# Design review: a nanobody against a PNPOx-like domain protein

The target is the pyridoxamine 5'-phosphate oxidase-like domain-containing protein from *Bacteroides reticulotermitis*.

Target sequence: MDSKKIFEKVMKESTQIALASLSTSDEVMKPNVRLMCFYYDFTTKKIYFCTFQNSPKMAEFEKNERVAFTTCPIEEHLAVRVEDAIIQRSSKSAMEVLEEISKKISMFDDIKSGDISNIIPYEISFDKIHLHAEHNYVVDLENS

Starting nanobody, the first reference: EVQLVESGGGLVQAGGSLRLSCVASGISLSDGFMAWYRQPPGNERDWVATIGDGYISYADSVKGRFTVSRDNAKNTLYLQMNSLEPEDTATYYCWDFDVVIWGQGTLVTVSS

Folding the sequences together gives this model.
């Protein structure tokens, strides 16, 4: 099976990532991880999600841009893992990001229908992925 | 293990009040969107209210009668329901947008 097609299938079908970030408290840097609903834009080649202004996870992202993630598996085993990625505030609007997520998780229609002024969009950029399938692949998205 | 458990449902007369609770375990409620939904008998699940940090929104049918809140120390989401009407009869569910998980539901019956 073509690894590019498997990657595209995972990014289209998976609804959540386990997103790892660094939490810094005084002198201590600690890893932290949580599930986030997301979508992947095949044109920009970035992951997008939203969070609340002033949430604890937002403070982590703003303080250290380096993140890692894995998609939640589909078909019991297909997943994408990224060890080295950059997170930043997105130039897309919160409405645009919420609309795309709602195509995968319809309950997000209820969020985008409300007051979204405190909802902040983020994007994650990455070049190299580890594809977990029947065989494991390392894919460099720059050489497509 | 991640769980959401609703409680506080029951039989109440029209005009009455109930307070529903949703206790979360294995997740922290302070980090994401939570919602209440309800499913009237024989109907689809309807959105009731959403809460996040600095964000609260209600369906038009419940505005002014229902109040969503949460207590992060108790990891509990609440729905205060006042001025109940027979059309509020439903099974009420809580929902977590980040984990994508439903609770088991609690039945509210409003008699005329």
């Amino acid at each position: 099976m073509d690894s590019k097609k498997i990657f595209e299938k995972v990014m289209k079908e998976s609804t959540q990532i386990a997103l790892a970030s660094l939490s810094t408290s005084d002198e201590v840097m600690k890893p932290n991880v949580r599930l986030m609903c997301f979508y992947y834009d095949f044109t920009t080649k970035k992951i997008y999600f939203c969070t609340f202004q002033n949430s604890p996870k937002m403070a982590e992202f703003e303080k250290n841009e380096r993140v890692a993630f894995t998609t939640c598996p589909i078909e019991e085993h297909l997943a994408v893992r990224v060890e080295d990625a950059i997170i930043q505030r997105s130039s897309k609007s919160a409405m645009e990001v919420l609309e795309e997520i709602s195509k995968k998780i319809s309950m997000f229609d209820d969020i985008k229908s409300g007051d979204i002024s405190n909802i902040i969009p983020y994007e994650i950029s990455f070049d190299k992925i580890h594809l977990h399938a029947e065989h494991n692949y390392v894919v460099d998205l720059e050489n497509s | 293990e991640v769980q959401l458990v609703e409680s506080g449902g029951g039989l109440v007369q029209a005009g009455g009040s109930l307070r529903l609770s949703c206790v979360a375990s294995g997740i922290s409620l302070s980090d994401g969107f939570m919602a209440w939904y309800r499913q009237p008998p024989g109907n689809e699940r309807d959105w009731v209210a959403t809460i996040g940090d600095g964000y609260i929104s209600y369906a038009d049918s419940v505005k002014g009668r229902f109040t969503v809140s949460r207590d992060n120390a108790k990891n509990t989401l609440y729905l205060q329901m006042n001025s109940l009407e027979p059309e509020d009869t439903a099974t009420y569910y809580c929902w977590d947008f980040d984990v994508v998980i439903w609770g088991q539901g609690t039945l509210v019956t409003v008699s005329s």

All structures here were computed, and so was every verdict on whether a mutation strengthened, weakened or preserved binding; nothing was measured.

## G52A

The candidate carrying G52A had a strongly negative predicted effect, so the starting design stayed the reference. G52 (numbered, like all residues here, by simple count along the chain) sits in CDR2, the second binding loop, where it made only slight contact with the target's F52. With alanine there, the model could not place the nanobody reliably, so no new contacts could be read. The old contacts do not explain so large a drop.

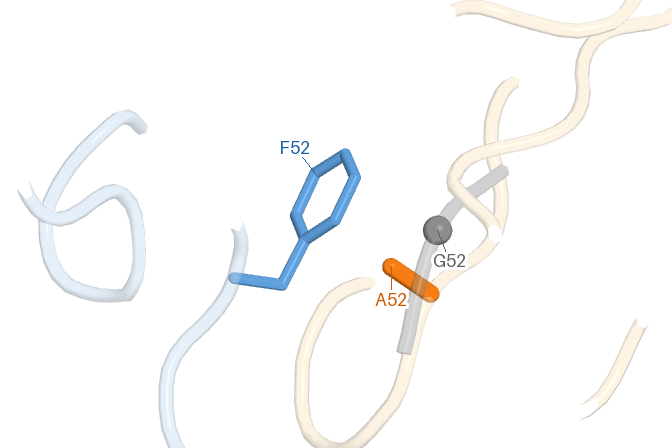
Close-up of G52A beside the target's F52, with the old side chain in gray, the new one in orange and target residues in blue. The close-ups each come from a single predicted structure, whose polar contacts are dashed; the text goes by what most predictions agree on, which may be fewer bonds.

## D53L and Y55K

For D53L and Y55K together, the predicted effect was again strongly negative, and the reference did not change. Both positions are in CDR2. In the reference, D53 lay against the target's F52, while the Y55 side chain hydrogen-bonded to the backbone of I111 and packed on G114, D115 and I119. The candidate had no trustworthy pose. Lysine lacks tyrosine's aromatic ring, which may have mattered, but this pair cannot show which mutation did the harm.

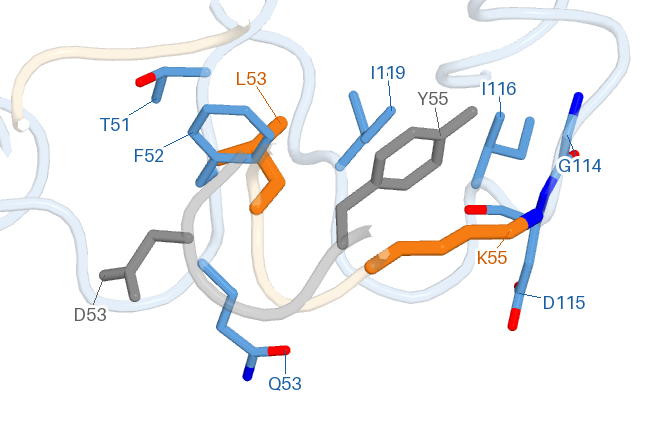
Close-up of D53L and Y55K laid onto the earlier design's pose, near the target's F52, G114, D115 and I119.

## Y55F

Y55F, tested alone, also had a strongly negative predicted effect, and the reference was kept. Phenylalanine preserves the aromatic ring of Y55 but removes its hydroxyl, and with it the means to hydrogen-bond to the backbone of the target's I111. No dependable pose emerged, so the fate of the packing on G114, D115 and I119 is unknown. The likely inference is that the ring alone was not enough here and that the polar hydroxyl mattered.

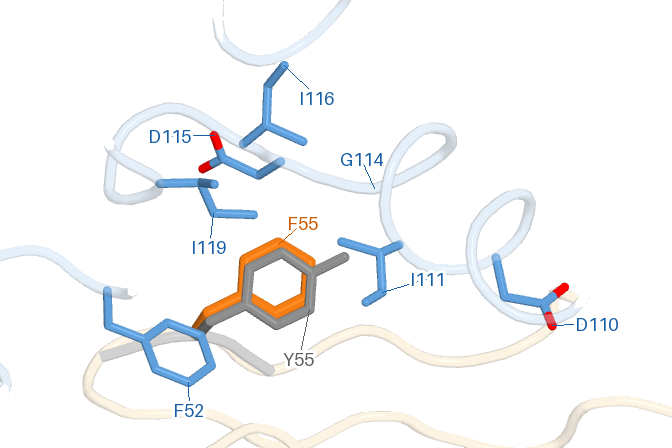
Close-up of Y55F laid onto the earlier design's pose, near the target's I111, G114, D115 and I119.

## F33L and D53S

Combining F33L in CDR1 with D53S in CDR2 left predicted binding about level with the reference, so neither mutation was carried forward. F33 had packed on the target's F52, I111 and I119; leucine kept the first two contacts and lost I119. Serine at 53 still lay against F52, as aspartate had. Leucine is also greasy, which may be why most of the packing survived, though a small gain and a small loss could be cancelling each other.

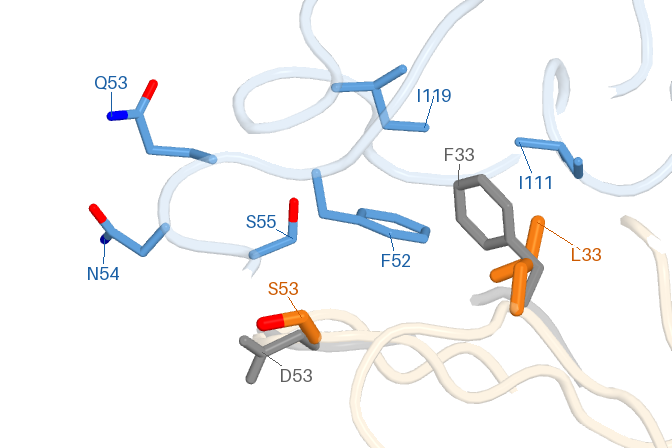
Close-up of F33L and D53S near the target's F52, I111 and I119.

## D53E

D53E on its own had a roughly neutral predicted effect, and the reference stood. Glutamate keeps the negative charge of aspartate on a longer side chain, and it rested on the target's F52 just as D53 had. It found no new partner. The extra length apparently brought nothing useful at this spot.

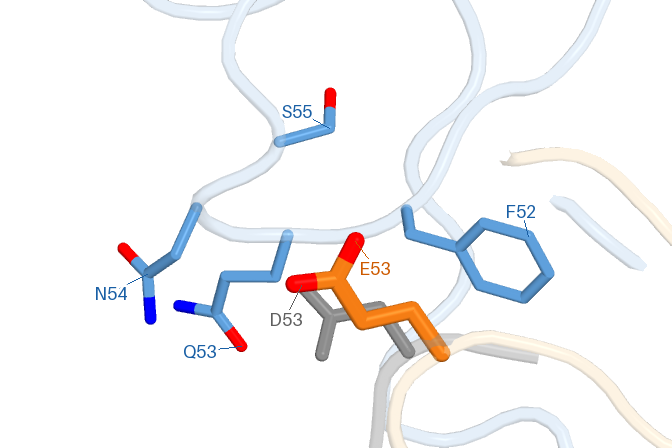
Close-up of D53E near the target's F52, Q53, N54 and S55.

## F97Y and V100L

With F97Y and V100L, both in CDR3, the predicted effect was positive, and the candidate became the new reference with both mutations carried forward. Y97 kept the packing of F97 on the target's M107, F108 and I111. L100 reached further than V100 had: beyond Q16, it now also touched C37 and I105. Elsewhere, the binder's Y37 lost packing on D110 and W102 lost its contact with M107. Leucine's larger greasy surface is a plausible source of the gain, but the two mutations were not separated.

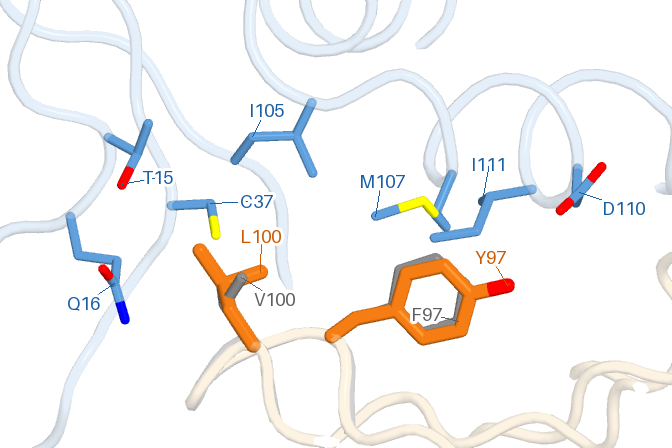
Close-up of F97Y and V100L near the target's Q16, C37, I105, M107 and I111.

## S30D

S30D left the prediction about where it was, and the reference was retained. This CDR1 position had no lasting contact with the target as serine, and none as aspartate. A new negative charge with no settled partner would be expected to change little, which fits the result.

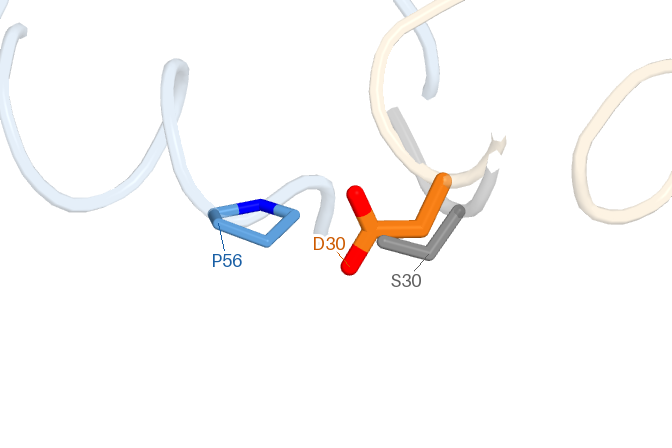
Close-up of S30D near the target's P56.

## S57N

The candidate with S57N had a positive predicted effect and became the reference, so N57 joined Y97 and L100. S57, in CDR2, had only brushed the target's S113 and G114. The asparagine side chain hydrogen-bonded to the backbone of D110 and to S113, and it packed on G114. As this was a single mutation, the gain belongs to it, probably because the longer, polar amide could reach partners that serine could not.

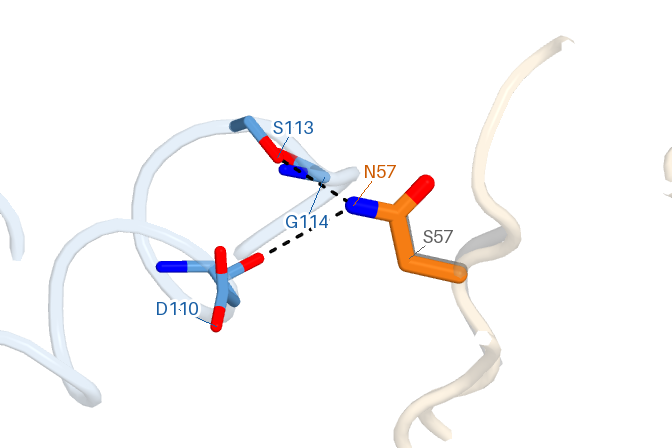
Close-up of S57N near the target's D110, S113 and G114.

## G52A, on the updated reference

Tested again in this new setting, G52A had a negative predicted effect, though a smaller one than before, and it was not kept. This time the pose was readable. A52 packed on the target's F52, which G52 had only grazed, and the binder's F33, Y55 and W102 each picked up a contact. Against that, F33 lost I119, D53 lost F52, and the Y55 side chain lost its hydrogen bond to the backbone of D110. That lost polar contact may have outweighed the added packing.

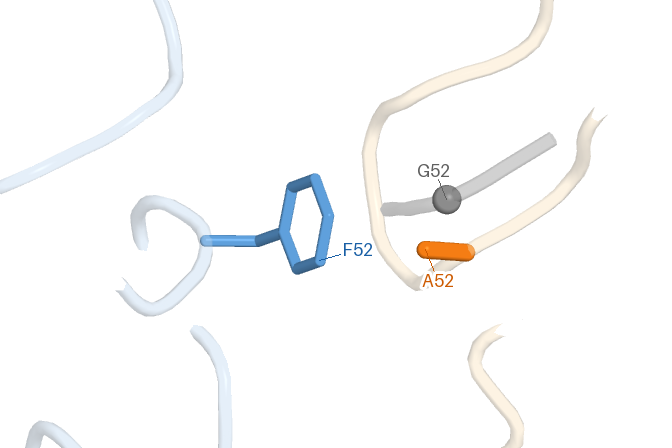
Close-up of G52A near the target's F52.

## L100N

L100N had a negative predicted effect, leaving the reference as it was. L100 had packed on the target's Q16, C37 and I105; N100 came only lightly near Q16 and M107. Asparagine is polar and poorly suited to a greasy neighborhood such as C37 and I105, and here it formed no hydrogen bond in compensation. This supports leucine over asparagine at 100, but does not settle leucine against the original valine.

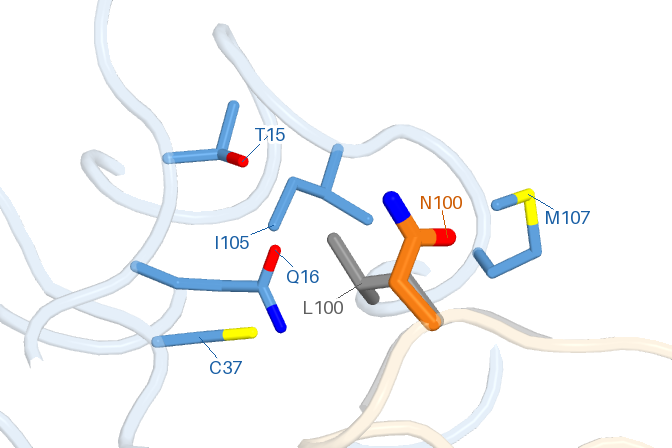
Close-up of L100N near the target's Q16, C37, I105 and M107.

## D31E and Y55K

D31E in CDR1 was paired with Y55K in CDR2, and the predicted effect was strongly negative; the reference was unchanged. E31 kept the backbone hydrogen bond to the target's K57 and gained a salt bridge with R34 and packing on P56. K55, however, touched only N118, losing the hydrogen bonds to the backbone of D110 and I111 and the packing on I111, G114, D115 and I119. N57 also exchanged its bonds to D110 and S113 for one to the backbone of D115. The loss of tyrosine's contacts is the likelier cause, though the pair leaves D31E unjudged.

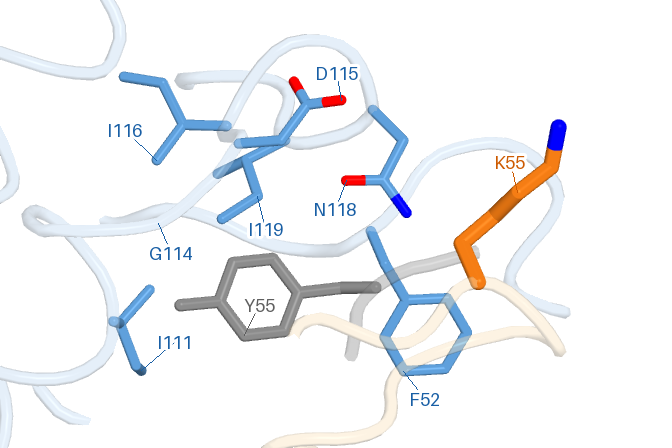
Close-up of Y55K near the target's I111, G114, D115, N118 and I119.

## G54T

G54T had a nearly neutral predicted effect and was not carried forward. G54, in CDR2, had given a backbone hydrogen bond to the target's N118. With threonine that bond was gone, leaving only a glancing contact with the same residue. The bond therefore seems to have contributed little on balance.

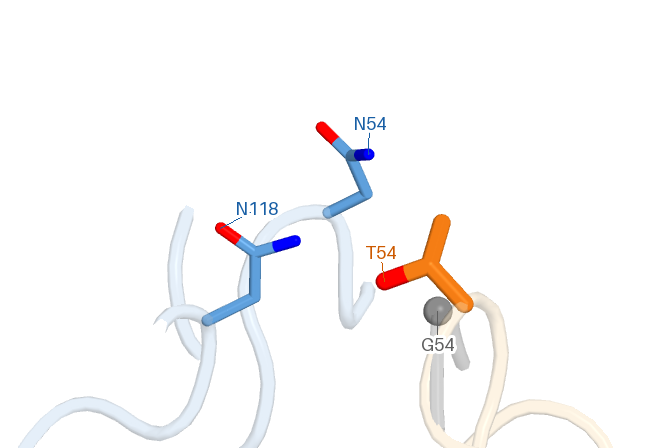
Close-up of G54T near the target's N54 and N118.

## G32T and G52A

G32T in CDR1 together with G52A in CDR2 had a positive predicted effect, and both were carried into the new reference. T32 itself made only faint contact with the target's F52, while A52 packed on that residue. Nearby, the D31 side chain gained a hydrogen bond to the backbone of K57, and Y97 gained one to D110. G52A alone had been unfavorable twice, so its effect appears to depend on its surroundings. Why threonine at 32 would change that is not clear from the contacts, and G32T was never tested alone.

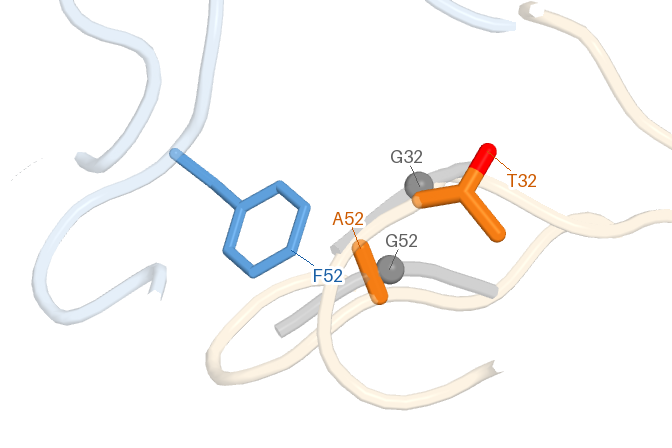
Close-up of G32T and G52A near the target's F52.

## Y55M and Y97L

Y55M with Y97L had a negative predicted effect, and the reference held. M55 still packed on the target's D115 and I119 and added I116 and N118, but it made none of tyrosine's hydrogen bonds to the backbone of D110 and I111. L97 kept M107 and I111 while losing F108 and the hydrogen bond to D110. Both replacements are greasy and lack a hydroxyl, so lost polar contacts are a reasonable explanation, with the blame undivided.

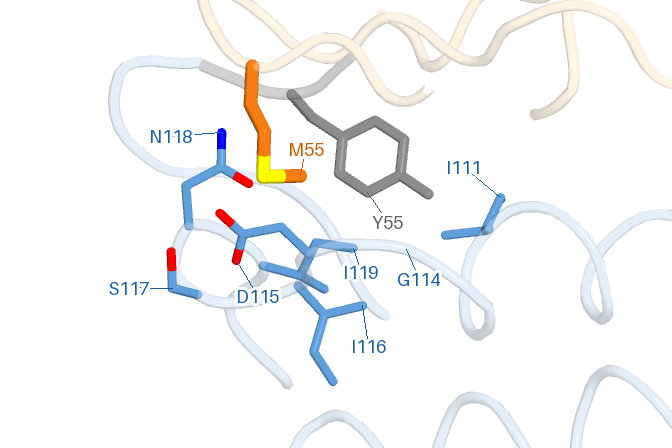
Close-up of Y55M near the target's I111, G114, D115, N118 and I119.

## S30D and M34L

For S30D and M34L, both in CDR1, the predicted effect was about neutral, and neither was adopted. Residue 30 stayed at the margin of the target's F52 and P56 with either side chain, and residue 34 had no steady contact before or after. Positions so loosely engaged offered little to gain or lose.

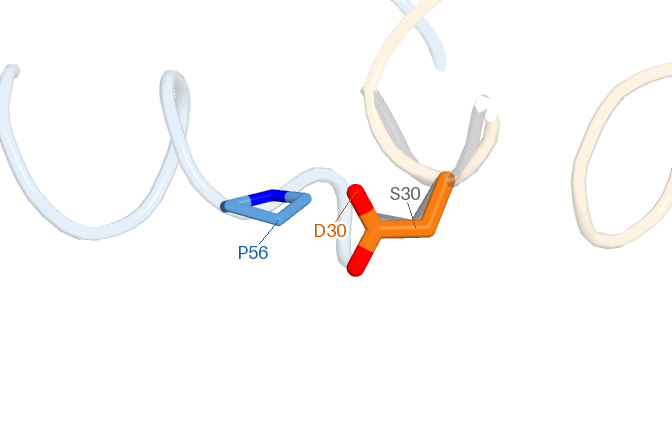
Close-up of S30D near the target's P56.

## F33Y and Y55W

F33Y and Y55W together had a strongly negative predicted effect, so the reference remained in place. Y33 kept packing on the target's F52 and I111 but lost I119. W55 stayed on I111, G114 and D115 and hydrogen-bonded to the backbone of D115, yet it lost I119 and the bonds to the backbone of D110 and I111. Y97 also lost its bond to D110. Tryptophan's bulkier ring, which has no hydroxyl, seems a poor substitute for tyrosine, although F33Y may have contributed.

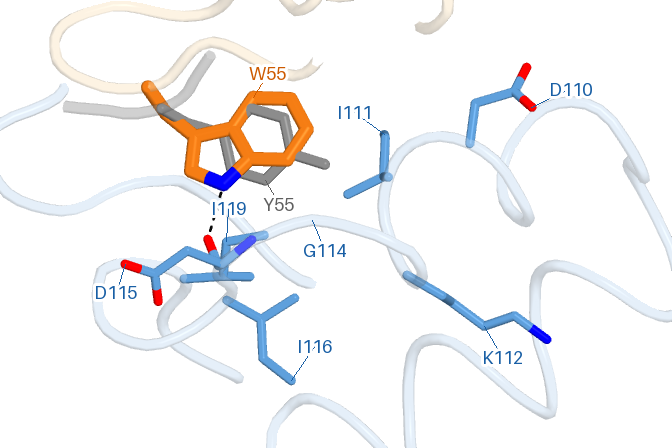
Close-up of Y55W near the target's D110, I111, G114, D115 and I119.

## The best design

The last reference was the best overall, with G32T, G52A, S57N, F97Y and V100L. Its predicted improvement over the starting design was large, and its modelled interface was confident.

Final sequence: EVQLVESGGGLVQAGGSLRLSCVASGISLSDTFMAWYRQPPGNERDWVATIADGYINYADSVKGRFTVSRDNAKNTLYLQMNSLEPEDTATYYCWDYDVLIWGQGTLVTVSS

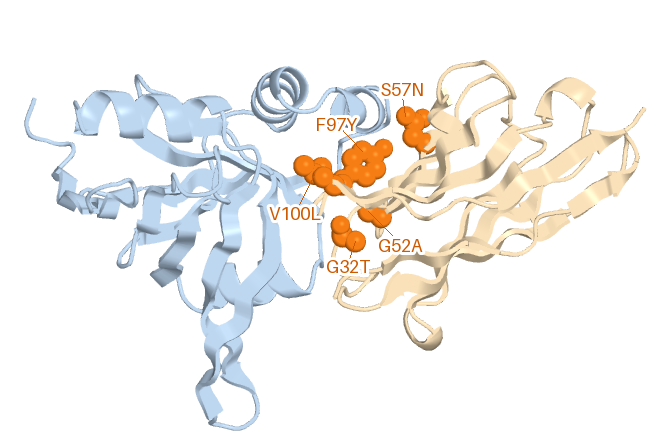
The whole final complex, with the target in pale blue, the nanobody in pale orange and the side chains that differ from the start shown as orange spheres.

## What this target wants from a binder

The predictions favor keeping tyrosine at 55 above all. Its ring lies against the target's I111, G114, D115 and I119, and its hydroxyl suits the backbone of D110 and I111. Phenylalanine failed there alone; lysine, methionine and tryptophan fared badly in pairs.

At 57, they favor asparagine, whose polar side chain engages D110 and S113. Position 100 wants a greasy side chain against C37 and I105, and polar asparagine is best avoided. Tyrosine suits 97, where it can pack on M107, F108 and I111 and bond to D110, but its benefit was never isolated. An aromatic at 33 covers F52, I111 and I119; leucine looked tolerable alongside D53S.

Alanine at 52 is advisable only together with threonine at 32. Positions 30, 53 and 54 accepted the modest changes tried, so they offer freedom rather than obvious gains; leucine at 53 remains unresolved.